Researcher: The target is a DUF695 domain-containing protein from Flavobacteriaceae.

Target sequence: MEWLTTQTEYEGLPLYLRIPNYKNIWEYKSRYPELISITHEFESTKDNGLPTSGYNKSLMDFDFDVVNIFQGENSGIIFLVETYGGERNYWFYGEDSKAISKLFNELKSKYPDKKIKLDCQNNSDWSFIKDYPVQLYKNQ

Starting nanobody sequence: QLQLVESGGGLVQAGGSMRLSCAASGSIIFRYTGWHRQAPGKQRELVAAIVYSIPYYDDSVKGRFTISRDNTKNTVYLQMNSLKVEDTAVYYCARKLSVLSTKVYWGQGTQVTVSS

Here is the predicted structure of the unmutated complex.
Amino acid sequence: MEWLTTQTEYEGLPLYLRIPNYKNIWEYKSRYPELISITHEFESTKDNGLPTSGYNKSLMDFDFDVVNIFQGENSGIIFLVETYGGERNYWFYGEDSKAISKLFNELKSKYPDKKIKLDCQNNSDWSFIKDYPVQLYKNQ
Amino acid sequence: QLQLVESGGGLVQAGGSMRLSCAASGSIIFRYTGWHRQAPGKQRELVAAIVYSIPYYDDSVKGRFTISRDNTKNTVYLQMNSLKVEDTAVYYCARKLSVLSTKVYWGQGTQVTVSS
Repeated sequence: MEWLTTQTEYEGLPLYLRIPNYKNIWEYKSRYPELISITHEFESTKDNGLPTSGYNKSLMDFDFDVVNIFQGENSGIIFLVETYGGERNYWFYGEDSKAISKLFNELKSKYPDKKIKLDCQNNSDWSFIKDYPVQLYKNQ
Repeated sequence: QLQLVESGGGLVQAGGSMRLSCAASGSIIFRYTGWHRQAPGKQRELVAAIVYSIPYYDDSVKGRFTISRDNTKNTVYLQMNSLKVEDTAVYYCARKLSVLSTKVYWGQGTQVTVSS
């Protein structure tokens, strides 16, 4: 899967977006009513809120595992990664909170040194992805 | 369903201090919280914001106001020191799920009155 990367800024600090290039992400809408976020707080951060270069390189395996948290489960999809203000936020739509809670606990067990948090809320109308000001995906 | 509740407003003498709180119901994580104020006859203006751990302040309050968050209580605070009569306003909490979200969740507002 190809990823689109773009940089913008918010209040004078850099904001990086990574966006998986789905052919038709909207086919998943009826299956995945839960808006899910996994937040990772950096241990080593530049003054501008981006991770330091060496620290960011050390995150390669962790980032891969978070991005692919649903691989083999068929219970959700990733649609956005934001990097800003000393954190990286991974945004998903998923089937339900039980499935992601189990996978998140496995992630925490594998990376006990990482400061991560899980949040789930119903968003069956997909309003969060639709209303995002950078048009992530063309509407249908 | 999701409710934002401001608290901590009231009457204070000039030079005094006050702390406002913005709590949200539930466990939803907000990445942006901003405090706005509206004085009589004026437009609502952003006073301070916190985006995760990064605070931002309007020049009129720098050095006097401090924004902070308590992730364990899903609450953001505005500590207001060295208050001036011109700080008198209704203070509103605004929160967003993502730093770029266009949807803003607003509180009902809390009155702050600074007397000379």

Modeller: All structures and outcomes here are computed predictions, plausible but unverified by measurement.

Researcher: What happens in the first trial, Y56V/L97F/S101R, spanning the binder's CDR2 and CDR3 loops?

Modeller: It is predicted to diminish binding sharply. In the starting binder, Tyr56 touches target Glu11 and hydrogen-bonds to Tyr84, while binder Leu97 rests against target Phe128, which Ser101 only grazes. The variant has no reliable placement, and no single change can be blamed. The start remains the working design.

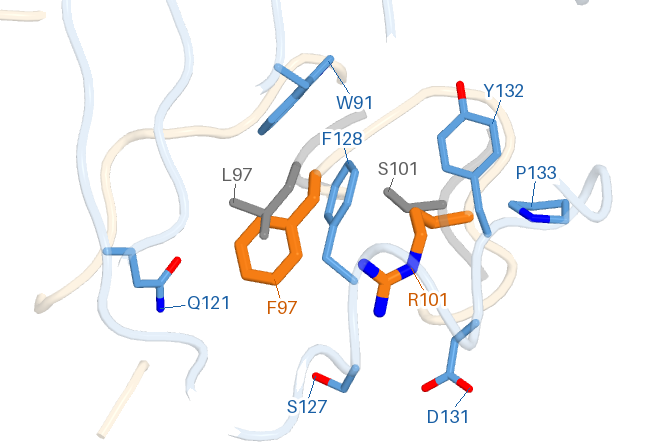
L97F and S101R near target Trp91, Phe128 and Asp131, with old side chains gray, new ones orange and target residues blue. In every panel, a dashed line is a polar contact in that particular model; the description keeps to bonds found in a majority of the models.

Researcher: What about L97K alone, in CDR3?

Modeller: Predicted binding is greatly diminished. The leucine lies against target Phe128, whereas the lysine variant cannot be placed with confidence. A charge may be costly beside that aromatic ring.

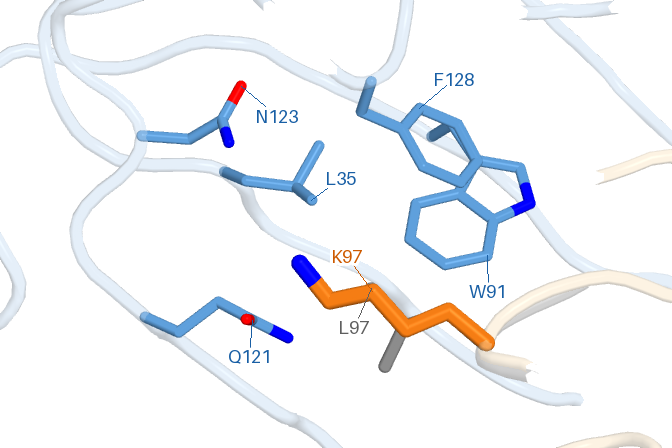
L97K laid onto the earlier design's pose, near target Leu35, Trp91 and Phe128.

Researcher: How does Y32Q in CDR1 fare?

Modeller: It is predicted to diminish binding. Both side chains touch target Tyr10, and glutamine adds a hydrogen bond to it, while binder Leu100 also reaches it. Those gains apparently fail to replace what contact between aromatic rings provides.

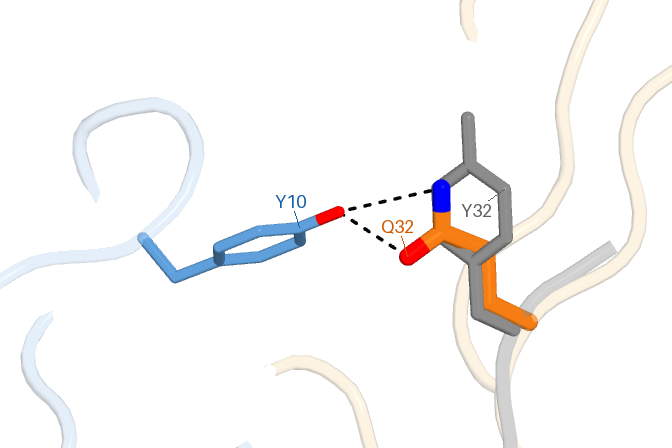
Y32Q beside target Tyr10.

Researcher: And L100F in CDR3?

Modeller: Binding is expected to diminish steeply. Binder Leu100 nestles among target Leu15, Tyr132 and Pro133, and no dependable complex emerges with phenylalanine. It is also hydrophobic, so its larger, rigid shape is the likely problem.

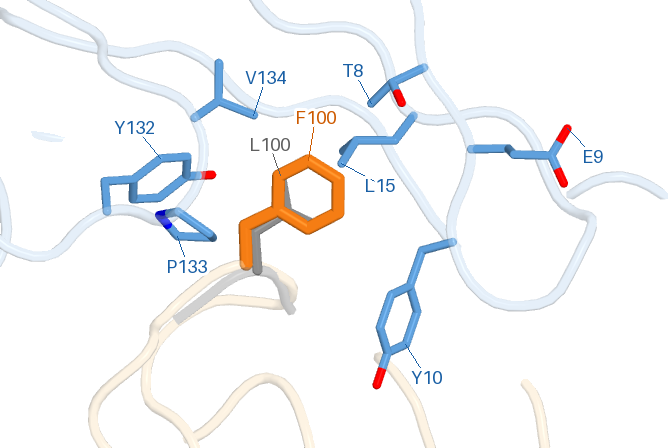
L100F near target Tyr10, Leu15, Tyr132 and Pro133.

Researcher: What does an acidic side chain do, with L97D?

Modeller: It is predicted to diminish binding heavily. Leucine's contact with target Phe128 gives way to an uncertain arrangement. Since both charges fare badly, the cost may lie in pulling a charged group away from water.

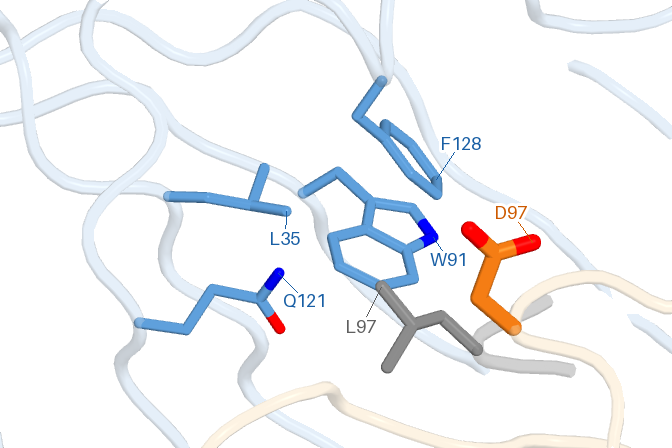
L97D near target Leu35, Trp91, Gln121 and Phe128.

Researcher: What comes of Y56K in CDR2?

Modeller: Predicted binding is about unchanged. Tyrosine's contact with target Glu11 and hydrogen bond to target Tyr84 are replaced by a salt bridge to Glu11. That looks like an even trade, and the working design keeps tyrosine.

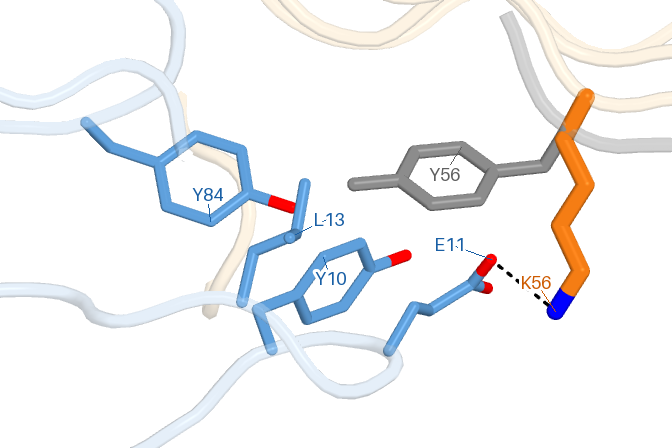
Y56K near target Glu11 and Tyr84.

Researcher: And S101V in CDR3?

Modeller: This change is predicted to boost binding greatly. Where serine only skims target Phe128, valine sits against Phe128, Asp131 and Tyr132. Binder Thr102 and Lys103 gain hydrogen bonds to target Asp131, although binder Arg31 and Val99 lose contact with target Asn89 and Leu15, respectively. The small, branched hydrophobic group probably fills a gap and steadies the loop. It joins the working design.

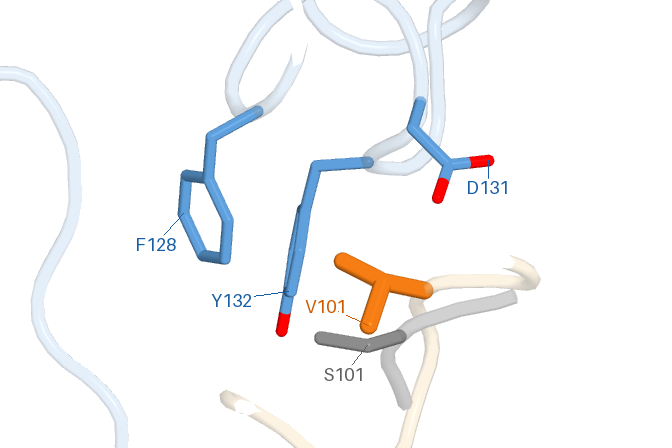
S101V beside target Phe128, Asp131 and Tyr132.

Researcher: What is the effect of I54A in CDR2?

Modeller: A boost in binding is predicted, and the change is kept. Isoleucine leans on target Leu13, Tyr84 and Gly85, which alanine scarcely reaches. However, binder Ser53 gains hydrogen bonds to target Gly85 and Glu87, while binder Arg31 loses its bond to target Asn89. Less bulk may let the loop's backbone settle closer.

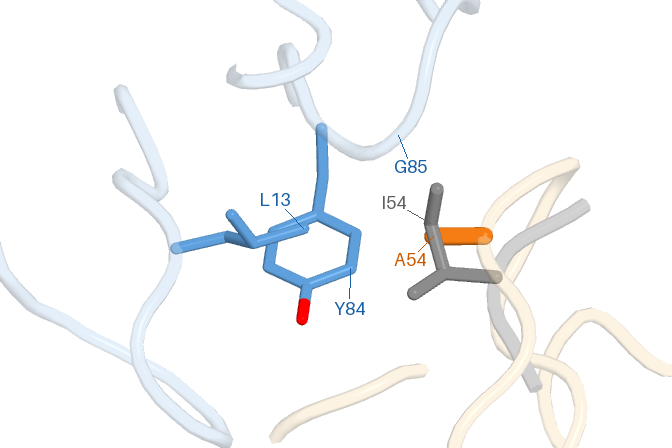
I54A near target Leu13, Tyr84 and Gly85.

Researcher: How about K96F in CDR3?

Modeller: It is predicted to diminish binding severely. Binder Lys96 only brushes target Tyr10, yet the variant has no trustworthy fit. The contacts do not explain this.

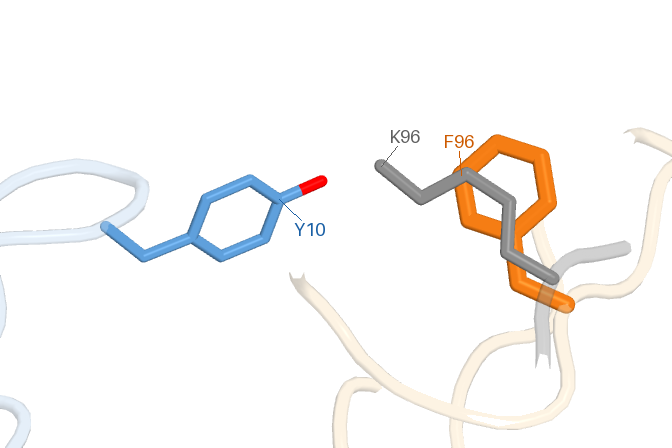
K96F near target Tyr10.

Researcher: What happens with S27K/L97N/V99P, across CDR1 and CDR3?

Modeller: Together they are predicted to boost binding, and all enter the working design. Binder position 27 shifts its faint contact from target Asp119 to Cys120 and Gln121. Asn97 keeps target Phe128 but loses Gln121, and Pro99 keeps target Tyr10 but loses Leu15.

Elsewhere, binder Ile29 gains target Leu35, Ser37 and Trp91, while binder Arg31 loses its hydrogen bond to target Thr39, and binder Tyr56 leaves target Glu11 and Tyr84. Proline may stiffen the loop, and neutral asparagine seems tolerated where charges are not, but no change can be credited alone.

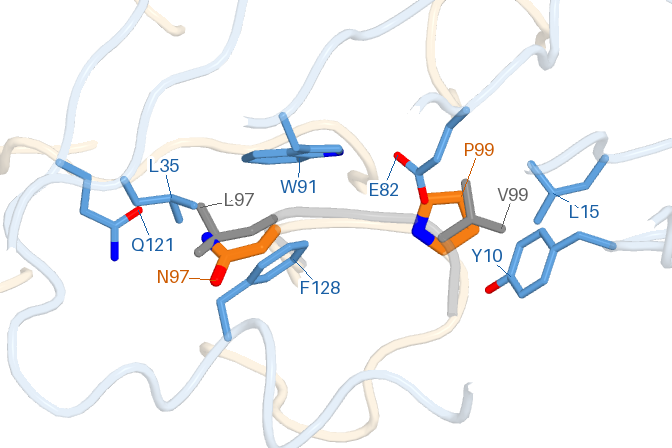
L97N and V99P near target Tyr10, Leu15, Gln121 and Phe128.

Researcher: And V51T in CDR2?

Modeller: Modelled binding diminishes sharply. Valine touches target Tyr10 and Tyr84; threonine loses Tyr10 and hydrogen-bonds to target Glu87 and the Gly85 backbone. Binder Arg31 and Tyr32 gain contacts, but Arg31 loses its hydrogen bond to target Ser37, and binder Tyr52 loses target Glu82 and Tyr84. Though similar in size, the polar residue seems to disturb its neighbours.

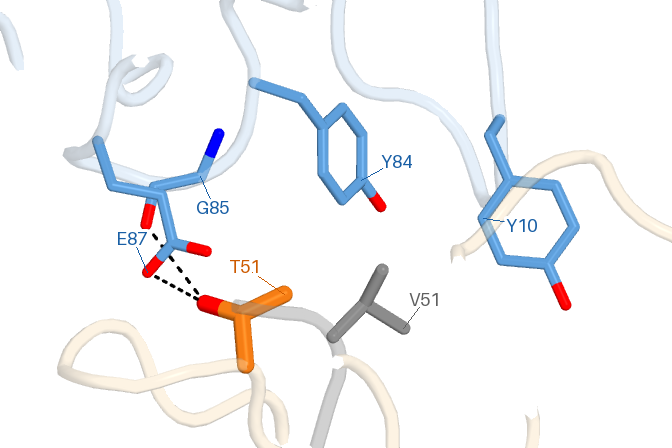
V51T near target Tyr10, Tyr84, Gly85 and Glu87.

Researcher: What does I29R do in CDR1?

Modeller: It is predicted to diminish binding. Isoleucine touches target Leu35, Ser37, Trp91 and Asp119 through Gln121, and its backbone hydrogen-bonds to Gln121. Arginine retains only Asp119, forming a salt bridge. That and new hydrogen bonds elsewhere apparently cannot replace a broad, snug fit.

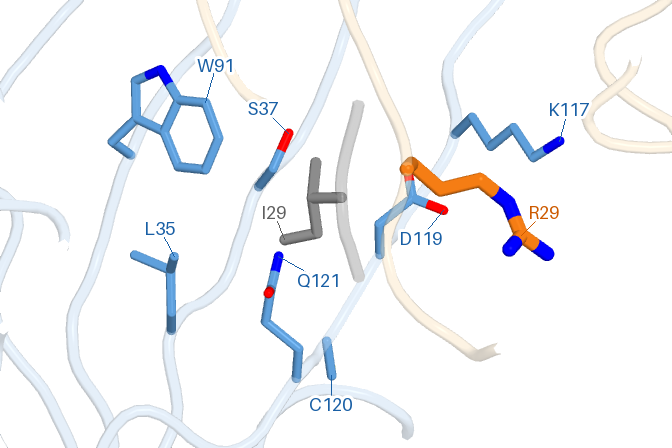
I29R near target Leu35, Trp91, Asp119 and Gln121.

Researcher: How does K96Y in CDR3 compare with the working design?

Modeller: Expected binding is greatly diminished. As with phenylalanine, no clear bound arrangement emerges. Lysine's glancing contact with target Tyr10 offers little explanation, though an aromatic ring here might distort the loop.

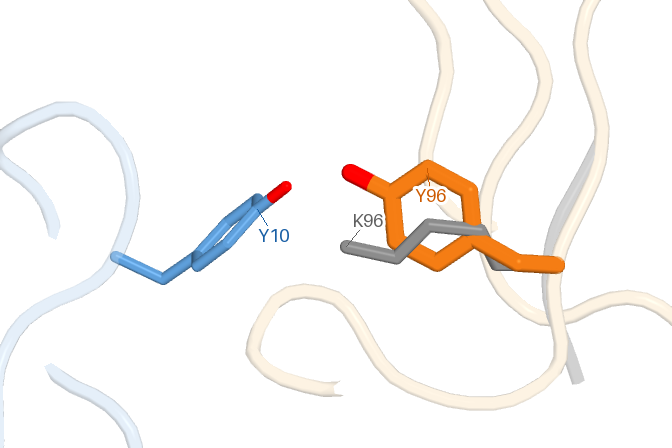
K96Y laid onto the earlier design's pose, near target Tyr10.

Researcher: What about R31N/A54G/N97L, with a change in each loop?

Modeller: The set is predicted to diminish binding strongly, and its placement is uncertain. In the working design, Arg31 hydrogen-bonds to target Ser37, touches Thr39 and forms a salt bridge with Asp119. Binder Ala54 bonds backbone to backbone with target Gly85, and binder Asn97 touches target Phe128. Leucine is tolerated at 97 earlier, so the lost arginine or glycine's flexibility is more suspect, but neither is isolated.

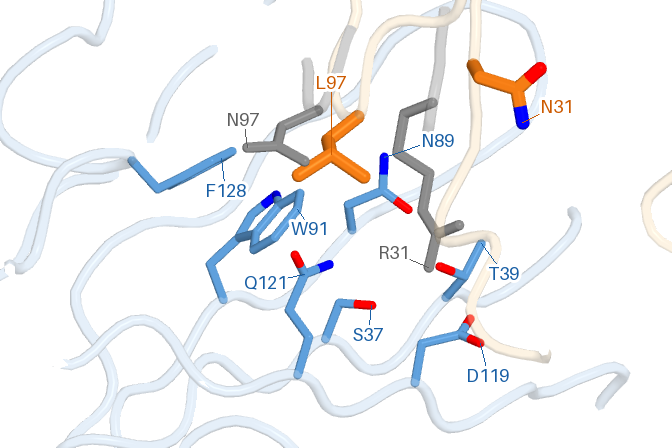
R31N and N97L near target Ser37, Thr39, Asp119 and Phe128.

Researcher: And L100R/V101L/T102I, all in CDR3?

Modeller: Binding is predicted to diminish drastically, with no convincing complex. Beforehand, binder Leu100 and Val101 cover target Leu15, Phe128, Tyr132 and Pro133, and binder Thr102 hydrogen-bonds to target Asp131. The changes bring charge and bulk to a largely hydrophobic patch and remove a bonding hydroxyl, any of which could matter.

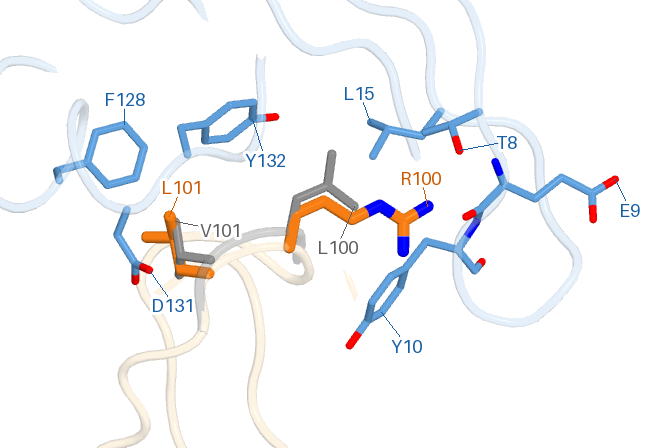
L100R and V101L laid onto the earlier design's pose, near target Leu15, Phe128, Asp131 and Tyr132.

Researcher: How does I29T/Y52K/L100N fare, across the three loops?

Modeller: It greatly diminishes predicted binding and leaves the binder's position unresolved. Binder Tyr52 ordinarily hydrogen-bonds to target Glu82 and Asn89 and lies along Tyr84, Gly85 and Glu87. Binder Ile29 and Leu100 occupy the patches around target Trp91 and Leu15. Making all three more polar probably sacrifices too much hydrophobic contact.

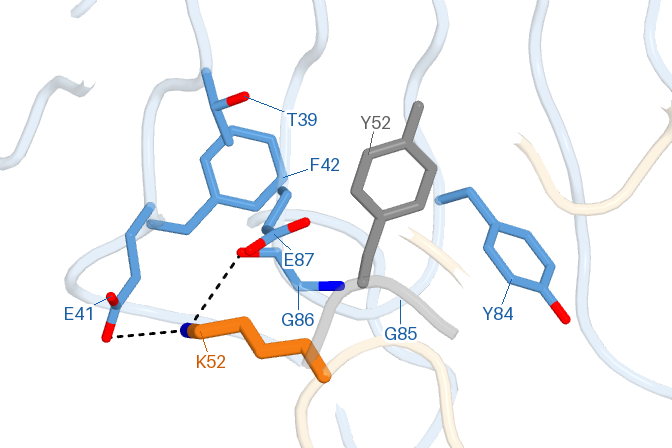
Y52K near target Glu41, Tyr84, Gly85 and Glu87.

Researcher: What follows from I28S/S53I/V101R, again one per loop?

Modeller: This trial is predicted to diminish binding steeply. Ser28 nearly loses isoleucine's contact with target Gln121. Ile53 touches target Glu41, Gly86 and Glu87 but lacks serine's hydrogen bonds to Gly85 and Glu87. Arg101 keeps target Phe128, bonds to Ser127 and forms a salt bridge with Asp131, but loses Tyr132. The salt bridge from binder framework Arg69 to target Glu87 also goes. The losses seem to outweigh the gains, though their shares are unknown.

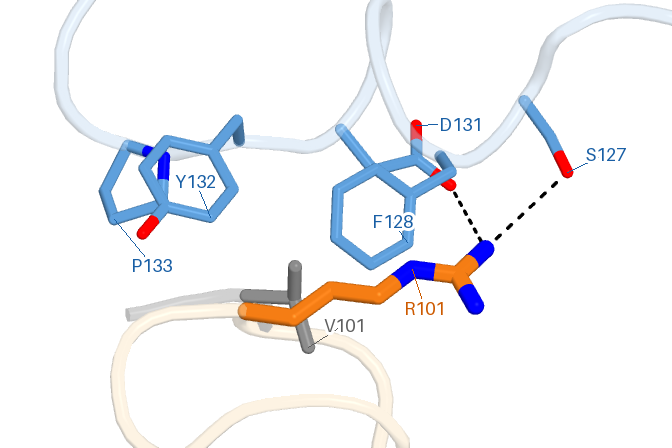
V101R near target Ser127, Phe128, Asp131 and Tyr132.

Researcher: And Y52R in CDR2?

Modeller: Predicted binding stays about level, so tyrosine remains. Arginine gives up tyrosine's hydrogen bonds to target Glu82 and Asn89 for salt bridges with Glu41 and Glu87 and a backbone bond to Gly85. Neighbouring contacts shift both ways. This acidic patch appears to accept either side chain.

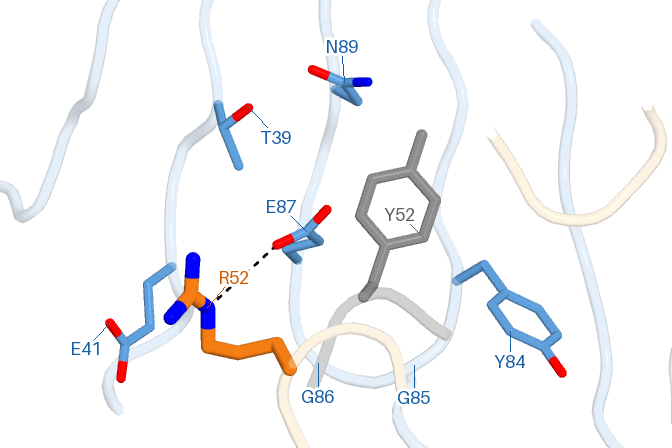
Y52R near target Glu41, Gly85, Glu87 and Asn89.

Researcher: Which design is best overall?

Modeller: The working design carrying S27K/I54A/L97N/V99P/S101V, which is predicted to bind far better than the start.

Its sequence: QLQLVESGGGLVQAGGSMRLSCAASGKIIFRYTGWHRQAPGKQRELVAAIVYSAPYYDDSVKGRFTISRDNTKNTVYLQMNSLKVEDTAVYYCARKNSPLVTKVYWGQGTQVTVSS

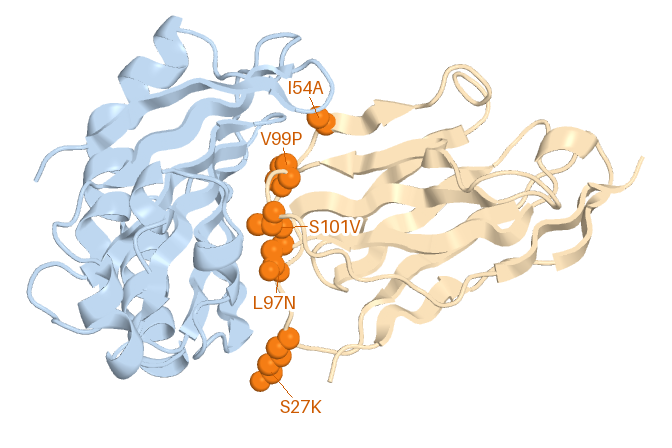
The whole final complex, with the target pale blue, the binder pale orange and side chains that differ from the start as orange spheres.

Researcher: What does this target want from a binder?

Modeller: In CDR3, the predictions favor modestly sized hydrophobic side chains: leucine at 100 against target Leu15, Tyr132 and Pro133, and especially valine at 101 against target Phe128. Binder Ser98 and Thr102 supply hydrogen bonds to target Glu82 and Asp131.

In CDR1, they favor isoleucine at 29 near target Trp91 and an aromatic ring at 32 against target Tyr10, with arginine at 31 probably helping through target Asp119. In CDR2, they favor nonpolar valine at 51, tyrosine or arginine at 52, and a small alanine at 54, which seems to let binder Ser53 bond to target Gly85 and Glu87. Binder position 56 accepts tyrosine or lysine.

They disfavor aromatic rings at binder positions 96 and 100, charge at 97, and trading a close nonpolar fit at 29, 32 or 51 for an extra hydrogen bond or salt bridge.